User: The target is FAD assembly factor SdhE: MNDDSSAAAAQRKRLYWHSRRGMWELDLLLIPFLEARYDDLEASDQAAFRALLEEEDQDLFAWMMRREWPEDPERRRIVQMIVEHAESTDNDSRRAL

The starting antibody Fv, numbered sequentially along each chain, is: VH: EVQLVQSGAEVKKPGESLKISCKGSGYEFDWHTIGWVRQMPGKGLEWMGIILIAYSVTRYSPSFQGQVTISADKSITTAYLQWSSLKASDTAMYYCARGMEEYPPGTIGLWGQGTLVTVSS VL: DIVMTQTPLSSPVTLGQPASISCRSSQSLLDSYGKDYLSWLQQRPGQPPRLLIYEASKRLSGVPDRFSGSGAGTDFTLKISRVEAEDVGVYYCMQGLSSVATFGGGTKVEIK

Predicted starting complex, target first:
Amino acid sequence: MNDDSSAAAAQRKRLYWHSRRGMWELDLLLIPFLEARYDDLEASDQAAFRALLEEEDQDLFAWMMRREWPEDPERRRIVQMIVEHAESTDNDSRRAL
Amino acid sequence: EVQLVQSGAEVKKPGESLKISCKGSGYEFDWHTIGWVRQMPGKGLEWMGIILIAYSVTRYSPSFQGQVTISADKSITTAYLQWSSLKASDTAMYYCARGMEEYPPGTIGLWGQGTLVTVSS
Amino acid sequence: DIVMTQTPLSSPVTLGQPASISCRSSQSLLDSYGKDYLSWLQQRPGQPPRLLIYEASKRLSGVPDRFSGSGAGTDFTLKISRVEAEDVGVYYCMQGLSSVATFGGGTKVEIK
């Protein structure tokens, strides 16, 4: 049956929609992470990512740009994963140049 | 004063490489994106791509993917647009642009003065 | 890609008369918070583009009130209530919903 895959596809569409914040700095970090990593995260990290999307853009911006860290350890963990994903892409781009 | 200042006009031949620059000043350069826009002579504006400076994360419009390279050097607050082998069809005005602080995301209100690139035999 | 279609391509206008420019997007520009990521830009001859309107209808500080934006979702309009000589140029709509932004084809406003 395809019911589980249909539910996952619908959830993924909603997550994509909420990951797109309209602040391009955040979109360029959140969307690539969602596309590349989310499905392989453990359930607790997936829940942390969903909870992160409820935060205000200014807090997300400060965290993603390493100006502040979240006080909540679950938030800190997921923010770090997103930043590390972006940093690995940066290293690959730098080498190609 | 917040501004984007681009490198000067270029006259090149087909097959040559080129790297043009866009220097940001008066703001926290690393915390923003820089987009590049092409305007062919007598034509409209075309979005080429964007870079998130802090992480050098790039995203290109499909027609420009693989045609140009967008990069940045944070140490001198400068973004770049680069061709490995120019074509005559690359003759255009090139603008860099950035979103405005305290305005909603996607609000592109800060523009460089433009760099005219002419590619001819 | 989100396709932006502008009409008309050219709008010759008598000084002091209104001008109206239409922009249609291939998909809704409305986010989950009810904001439309549609901007209007002006490019005077020989100059870089200049932002006039953001969020479909909000004028940037310093933009004269004869410029107004309206519409939502997929259909947007820029109006100039009384065209002045300084309004000559090309006007572009732009979607900023995606970091792969797109522009409309432009509308040339000129004095006839």
């Amino acid at each position: 049956m395809n019911d589980d895959s249909s539910a996952a596809a619908a959830q993924r569409k909603r997550l994509y929609w909420h990951s797109r914040r309209g602040m391009w700095e955040l979109d360029l970090l959140l969307i690539p992470f969602l596309e590349a990593r989310y499905d392989d995260l453990e359930a607790s990290d997936q829940a942390a990512f969903r909870a992160l999307l409820e935060e205000e853009d200014q807090d997300l911006f400060a965290w993603m740009m390493r100006r502040e860290w979240p006080e909540d350890p679950e938030r800190r963990r997921i923010v770090q994963m997103i930043v590390e994903h972006a940093e690995s892409t940066d290293n690959d781009s730098r080498r190609a140049l | 004063e917040v501004q984007l200042v681009q490198s000067g006009a270029e006259v090149k031949k087909p097959g040559e490489s080129l790297k043009i620059s866009c220097k940001g000043s008066g703001y926290e350069f690393d915390w923003h994106t820089i987009g590049w826009v092409r305007q062919m002579p007598g034509k409209g504006l075309e979005w080429m791509g964007i870079i998130l400076i802090a992480y050098s994360v790039t995203r290109y419009s499909p027609s420009f993917q693989g045609q140009v390279t967008i990069s940045a050097d944070k140490s001198i607050t400068t973004a770049y647009l680069q061709w490995s082998s120019l074509k005559a069809s690359d003759t255009a005005m090139y603008y860099c642009a950035r979103g405005m602080e305290e305005y909603p995301p996607g609000t592109i209100g800060l523009w460089g003065q433009g760099t005219l690139v002419t590619v001819s035999s | 890609d989100i396709v932006m279609t502008q009409t008309p391509l050219s709008s010759p206008v008598t000084l002091g008369q209104p001008a109206s420019i239409s922009c249609r997007s291939s998909q809704s520009l409305l986010d989950s918070y009810g904001k439309d990521y549609l901007s209007w830009l002006q490019q005077r001859p020989g100059q870089p583009p200049r932002l006039l309107i953001y969020e479909a209808s909000k004028r940037l500080s310093g933009v004269p009130d004869r410029f107004s934006g309206s519409g939502a979702g997929t259909d947007f309009t820029l109006k100039i209530s009384r065209v002045e000589a300084e309004d000559v140029g090309v006007y572009y709509c732009m979607q900023g919903l995606s970091s792969v932004a797109t522009f409309g084809g432009g509308t040339k406003v000129e004095i006839k």

Model: Every structure and change in binding described here comes from computation rather than measurement.

User: What does heavy-chain Tyr55→Arg / light-chain Ser32→Asn do?

Model: It gives a predicted loss. Tyr55 lies against target Leu29, Val83, Ala86 and Glu87 and hydrogen-bonds to the Met64 backbone, while Ser32 only grazes target Trp17. Arginine may suit that largely nonpolar patch poorly, but the new design cannot be placed reliably, and neither edit is tested alone.

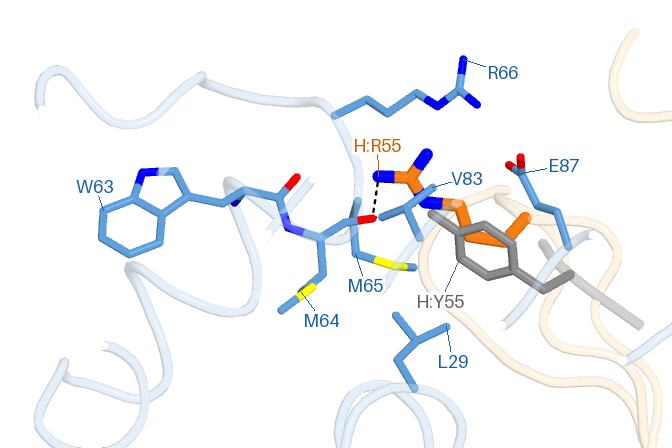
Heavy-chain Tyr55→Arg is shown with the old side chain gray, the new one orange and target residues, including Leu29, Met64 and Val83, blue. Each close-up shows one of several predicted models, with close polar atoms joined by dashes; some don't hold up in repeat predictions, and the text doesn't count them.

User: And heavy-chain Leu52→Val?

Model: A loss is predicted here too. Leu52 touches target Glu25, Leu28, Leu29 and Met65. The shorter valine probably cannot span them, though its position is uncertain. The starting design remains the best so far.

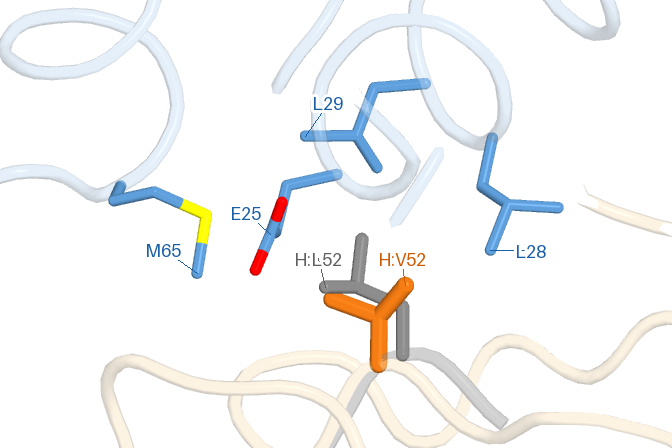
Heavy-chain Leu52→Val appears with target Glu25, Leu28, Leu29 and Met65.

User: What about heavy-chain Trp31→Thr / light-chain Tyr37→Gln?

Model: This is a predicted gain, and both edits carry forward. Trp31 rests on target Arg67, whereas threonine only brushes Glu25, Phe61, Met65 and Arg67. Gln37 gives up the tyrosine's contact with target Gly22. Elsewhere, hydrogen bonds form from heavy-chain Tyr55 to target Arg66 and from light-chain Tyr33 to target Asp57, so shedding bulk may let neighboring residues settle better.

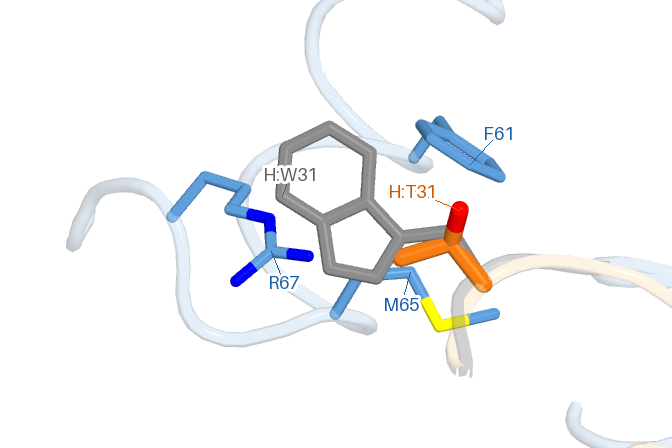
Heavy-chain Trp31→Thr appears with target Phe61, Met65 and Arg67.

User: On that design, how does heavy-chain Tyr55→Gln / light-chain Met94→Phe fare?

Model: The predicted loss is large. Tyr55 has its original partners plus target Arg66, while Met94 just reaches target Trp24. No reliable structure emerges to explain the result, but both designs replacing Tyr55 lose, suggesting that its ring matters.

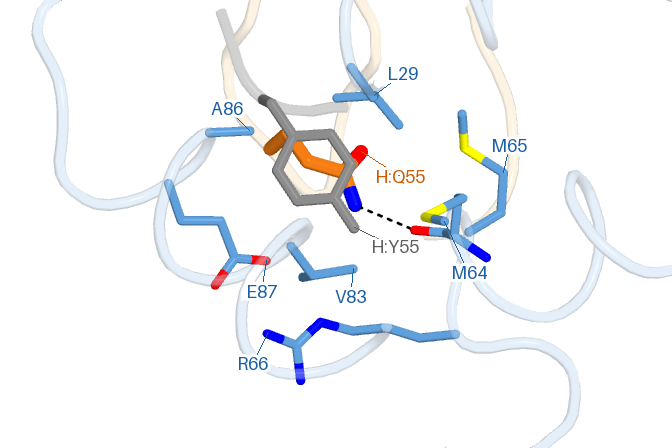
Heavy-chain Tyr55→Gln is drawn among target Leu29, Met64, Arg66 and Val83.

User: And heavy-chain Glu28→Asp / Val57→Tyr?

Model: The pair brings a predicted loss. Glu28 forms a salt bridge with target Arg67, and Val57 sits against target Ala86. Aspartate may be too short or tyrosine too bulky, but the new arrangement is too uncertain to tell.

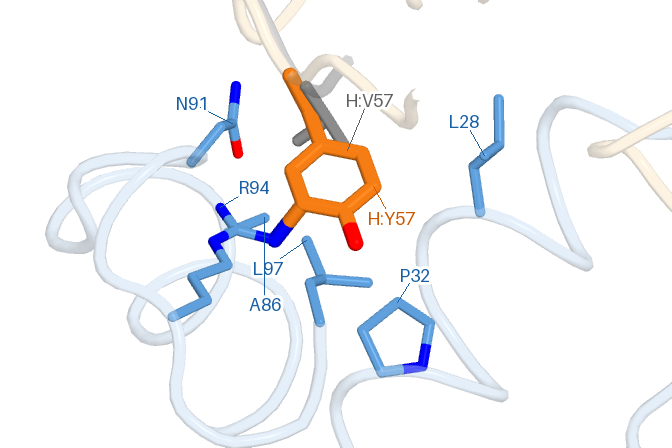
Heavy-chain Val57→Tyr appears with target Leu28, Pro32 and Ala86.

User: What happens with light-chain Ser32→Arg?

Model: It yields a predicted gain and is kept. In the first light-chain loop, serine touches only target Trp17. Arginine retains that contact, lies along target Arg21 and hydrogen-bonds to target His18. Its added reach apparently outweighs having two positive charges close together.

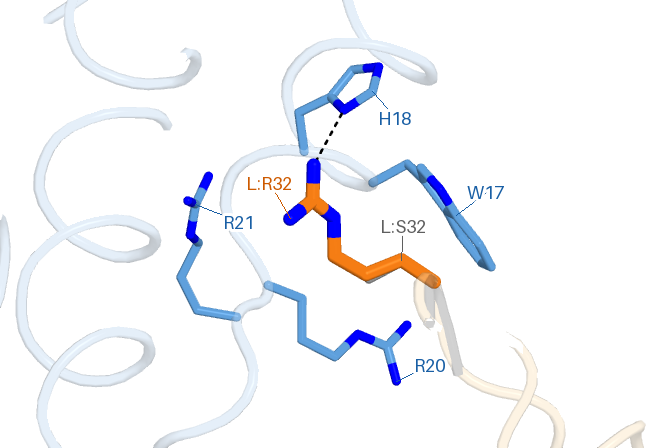
Light-chain Ser32→Arg is shown beside target Trp17, His18, Arg20 and Arg21.

User: How about heavy-chain Ile50→Asp / light-chain Asp31→Leu?

Model: A large loss is predicted. Ile50 contacts target Trp24 and Leu28, but aspartate keeps only Trp24. Leu31 loses a faint contact with target Trp17. The binder shifts, breaking the heavy-chain Glu28 salt bridge and parting heavy-chain Trp47 from target Trp24. Disturbed nonpolar packing may contribute.

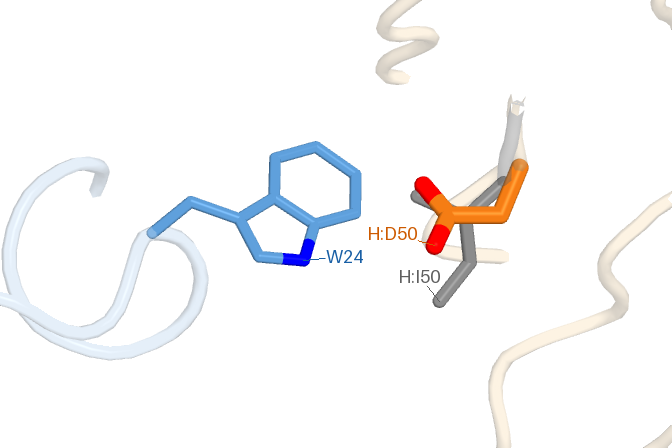
Heavy-chain Ile50→Asp appears by target Trp24, with the old binder laid onto the new pose.

User: And heavy-chain Thr33→Ile / Ile50→Leu?

Model: Again, the predicted loss is large. Ile33 adds target Trp24 and Leu28 to threonine's Glu25 contact, and Leu50 keeps both of isoleucine's partners. However, heavy-chain Thr31, Ser56 and Val57 lose target Met65, Asp90 and Ala86, respectively. Crowding at the center may loosen the edges.

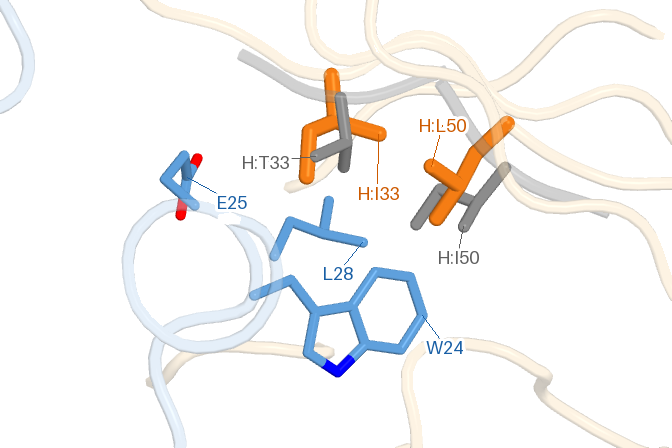
Heavy-chain Thr33→Ile / Ile50→Leu is drawn with target Trp24, Glu25 and Leu28.

User: What does heavy-chain Gly99→Arg / light-chain Asp31→Asn do?

Model: A predicted gain makes this the best design so far. Gly99, in the third heavy-chain loop, has no lasting target contact, while arginine forms a salt bridge with target Glu25. Asn31 grazes target Trp17 as aspartate does, and heavy-chain Pro105 loses target Trp24. The charge pair is a plausible cause, though it is not tested separately.

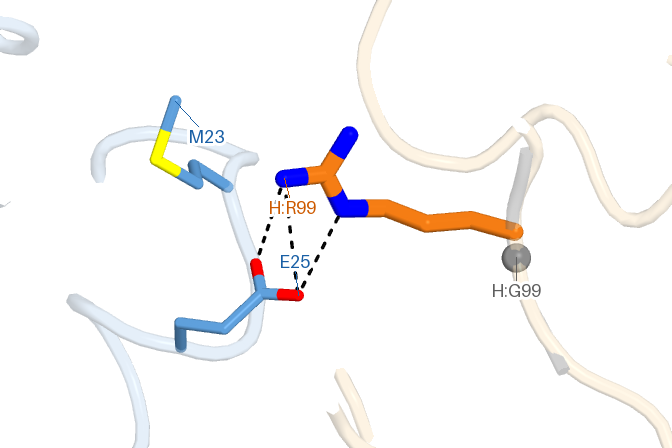
Heavy-chain Gly99→Arg appears with target Met23 and Glu25.

User: And heavy-chain Glu28→Asp / Thr33→Ser?

Model: The result is a predicted loss. Ser33 keeps threonine's contact with target Glu25 and adds hydrogen bonds, but Asp28 loses the salt bridge to target Arg67, which heavy-chain Glu101 picks up. Light-chain Gly96 and Ser99 also lose contacts with target Trp24, and light-chain Leu97 with target Arg20, perhaps outweighing the new bonds.

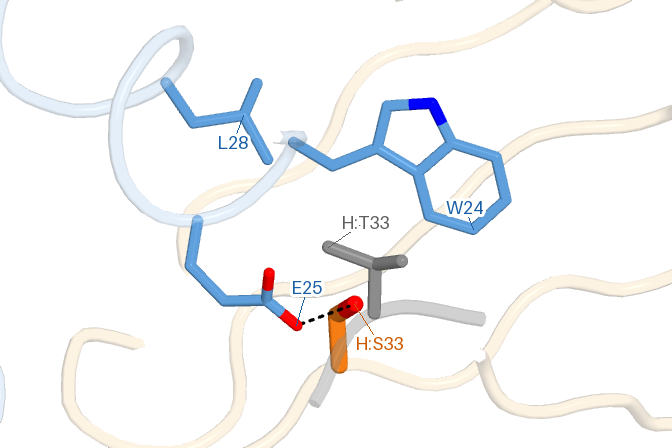
Heavy-chain Thr33→Ser is shown near target Trp24, Glu25 and Leu28.

User: What about heavy-chain Thr33→Lys / Val57→Phe?

Model: That produces a large predicted loss. Lys33 adds a salt bridge to the contact with target Glu25, and Phe57 reaches beyond target Leu28 to Asn91 and Arg94. But the binder moves, separating heavy-chain Glu28, Trp47 and Ile50 from target Arg67, Trp24 and Leu28, respectively. The larger side chains seem to cost the existing fit.

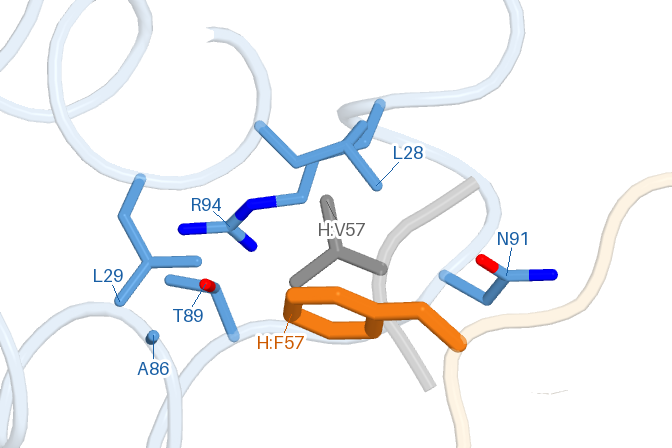
Heavy-chain Val57→Phe appears with target Leu28, Asn91 and Arg94.

User: How does light-chain Arg32→Pro / Tyr33→Trp fare?

Model: It shows a large predicted loss. Proline touches target Trp17 and His18 but lacks arginine's hydrogen bond to His18. Tryptophan leans on target Arg21 and gives up tyrosine's hydrogen bond to target Asp57. This patch appears to reward polar bonds over packing alone.

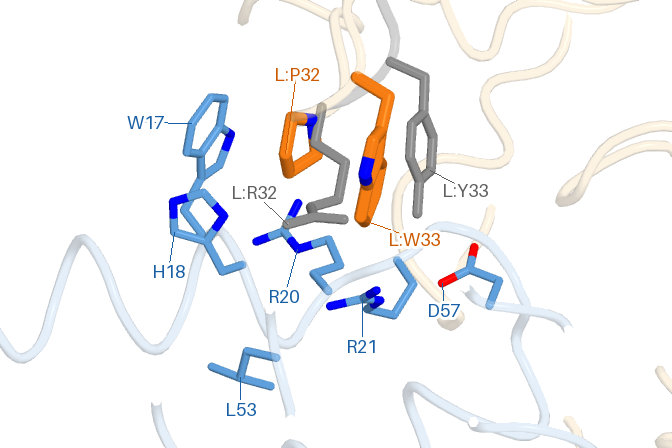
Light-chain Arg32→Pro / Tyr33→Trp is drawn with target Trp17, His18, Arg21 and Asp57.

User: And heavy-chain Ile50→Lys / light-chain Gly96→Glu?

Model: Predicted binding is about unchanged, so neither edit is kept. Lys50 retains target Trp24 but loses Leu28, and Glu96 drops glycine's backbone hydrogen bond to Trp24. As the binder shifts, heavy-chain Thr31 and His32 hydrogen-bond to target Arg67, replacing the Glu28 salt bridge. The contacts do not clearly explain why this design holds level when the Asp50 design does not.

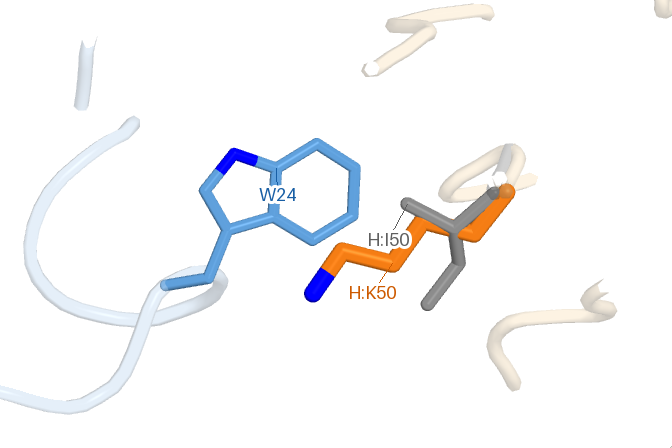
Heavy-chain Ile50→Lys appears by target Trp24, with the old binder overlaid on the new pose.

User: What happens with heavy-chain Pro104→Phe / light-chain Ser98→Glu?

Model: A gain is predicted, and both edits carry forward. Ser98, in the third light-chain loop, only skims target Arg20 and Trp24. Glutamate forms a salt bridge with Arg20, and its backbone hydrogen-bonds to Trp24. The backbones of heavy-chain Thr33 and Gly106 also gain bonds to target Glu25 and Gly22. Charge pairing likely helps. Neither Pro104 nor Phe104 steadily touches the target, but an indirect effect is possible.

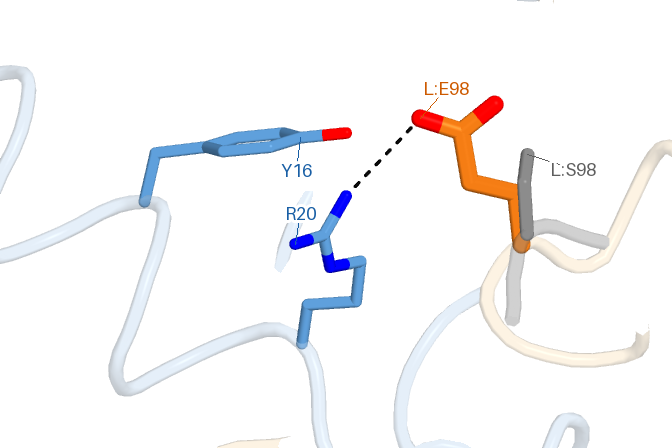
Light-chain Ser98→Glu is shown with target Tyr16 and Arg20.

User: How about heavy-chain Arg59→Ser / light-chain Leu30→Val?

Model: There is essentially no predicted change, and the best design so far stands. Serine reduces arginine's contact with target Leu28 to a graze, while valine, like leucine, hardly reaches target Trp17. Neither original side chain seems essential.

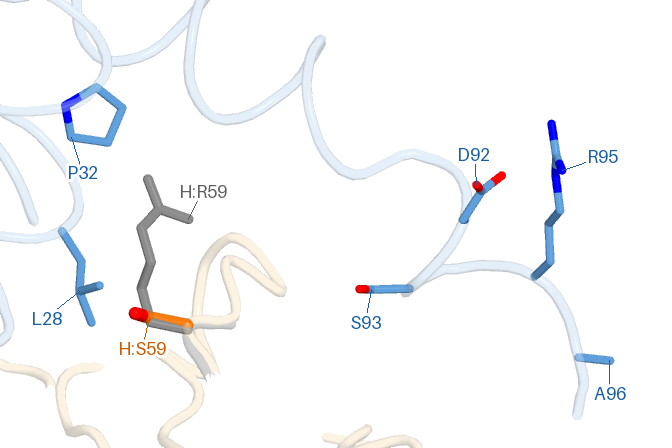
Heavy-chain Arg59→Ser appears with target Leu28, Pro32 and Asp92.

User: And heavy-chain His32→Glu / Gly106→Ala?

Model: The prediction is a large loss. Glu32, like histidine, grazes target Glu25. Ala106 keeps the backbone bond to target Gly22 and now touches target Trp24, which heavy-chain Arg99 loses. Light-chain Arg32 also loses a hydrogen bond to the backbone of target Leu53. Repulsion near Glu25 or crowding at Trp24 could be responsible.

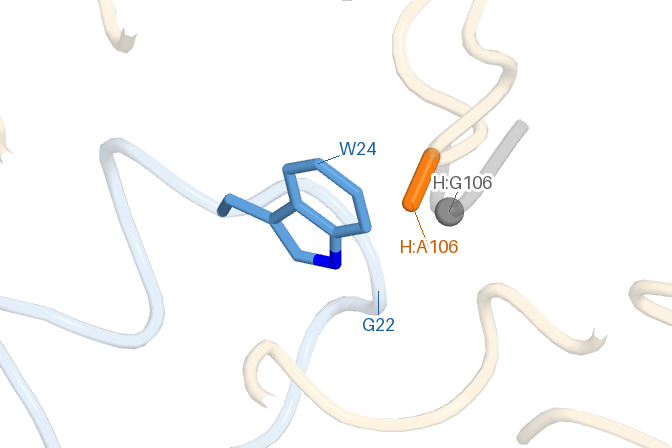
Heavy-chain Gly106→Ala is drawn beside target Gly22 and Trp24.

User: Which design is best overall?

Model: It combines heavy-chain Trp31→Thr / Gly99→Arg / Pro104→Phe with light-chain Asp31→Asn / Ser32→Arg / Tyr37→Gln / Ser98→Glu, for a large predicted gain over the start and a confidently modelled interface.

Its sequence is: VH: EVQLVQSGAEVKKPGESLKISCKGSGYEFDTHTIGWVRQMPGKGLEWMGIILIAYSVTRYSPSFQGQVTISADKSITTAYLQWSSLKASDTAMYYCARRMEEYFPGTIGLWGQGTLVTVSS VL: DIVMTQTPLSSPVTLGQPASISCRSSQSLLNRYGKDQLSWLQQRPGQPPRLLIYEASKRLSGVPDRFSGSGAGTDFTLKISRVEAEDVGVYYCMQGLESVATFGGGTKVEIK

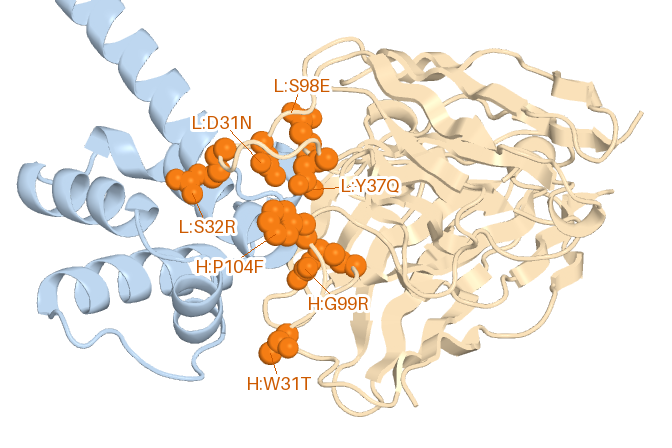
The final complex shows the target in pale blue, the binder in pale orange and side chains that differ from the start as orange spheres.

User: What does this target want from a binder?

Model: The predictions favor a nonpolar center. Heavy-chain Trp47, Ile50 and Ile108 cover target Trp24, heavy-chain Leu52 spans target Leu28, Leu29 and Met65, and heavy-chain Tyr55 offers both an aromatic ring and a hydrogen bond.

Around that center, they favor long, oppositely charged partners: heavy-chain Arg99 for target Glu25, heavy-chain Glu28 for target Arg67 and light-chain Glu98 for target Arg20. Light-chain Arg32 and Tyr33 supply hydrogen bonds to target His18 and Asp57.

They disfavor shortening heavy-chain Leu52. On the weaker evidence of paired edits, they also disfavor replacing heavy-chain Tyr55, shortening heavy-chain Glu28, enlarging heavy-chain Thr33, Val57 or Gly106, and removing those light-chain hydrogen bonds. A new contact seems to help most when it leaves the surrounding fit intact.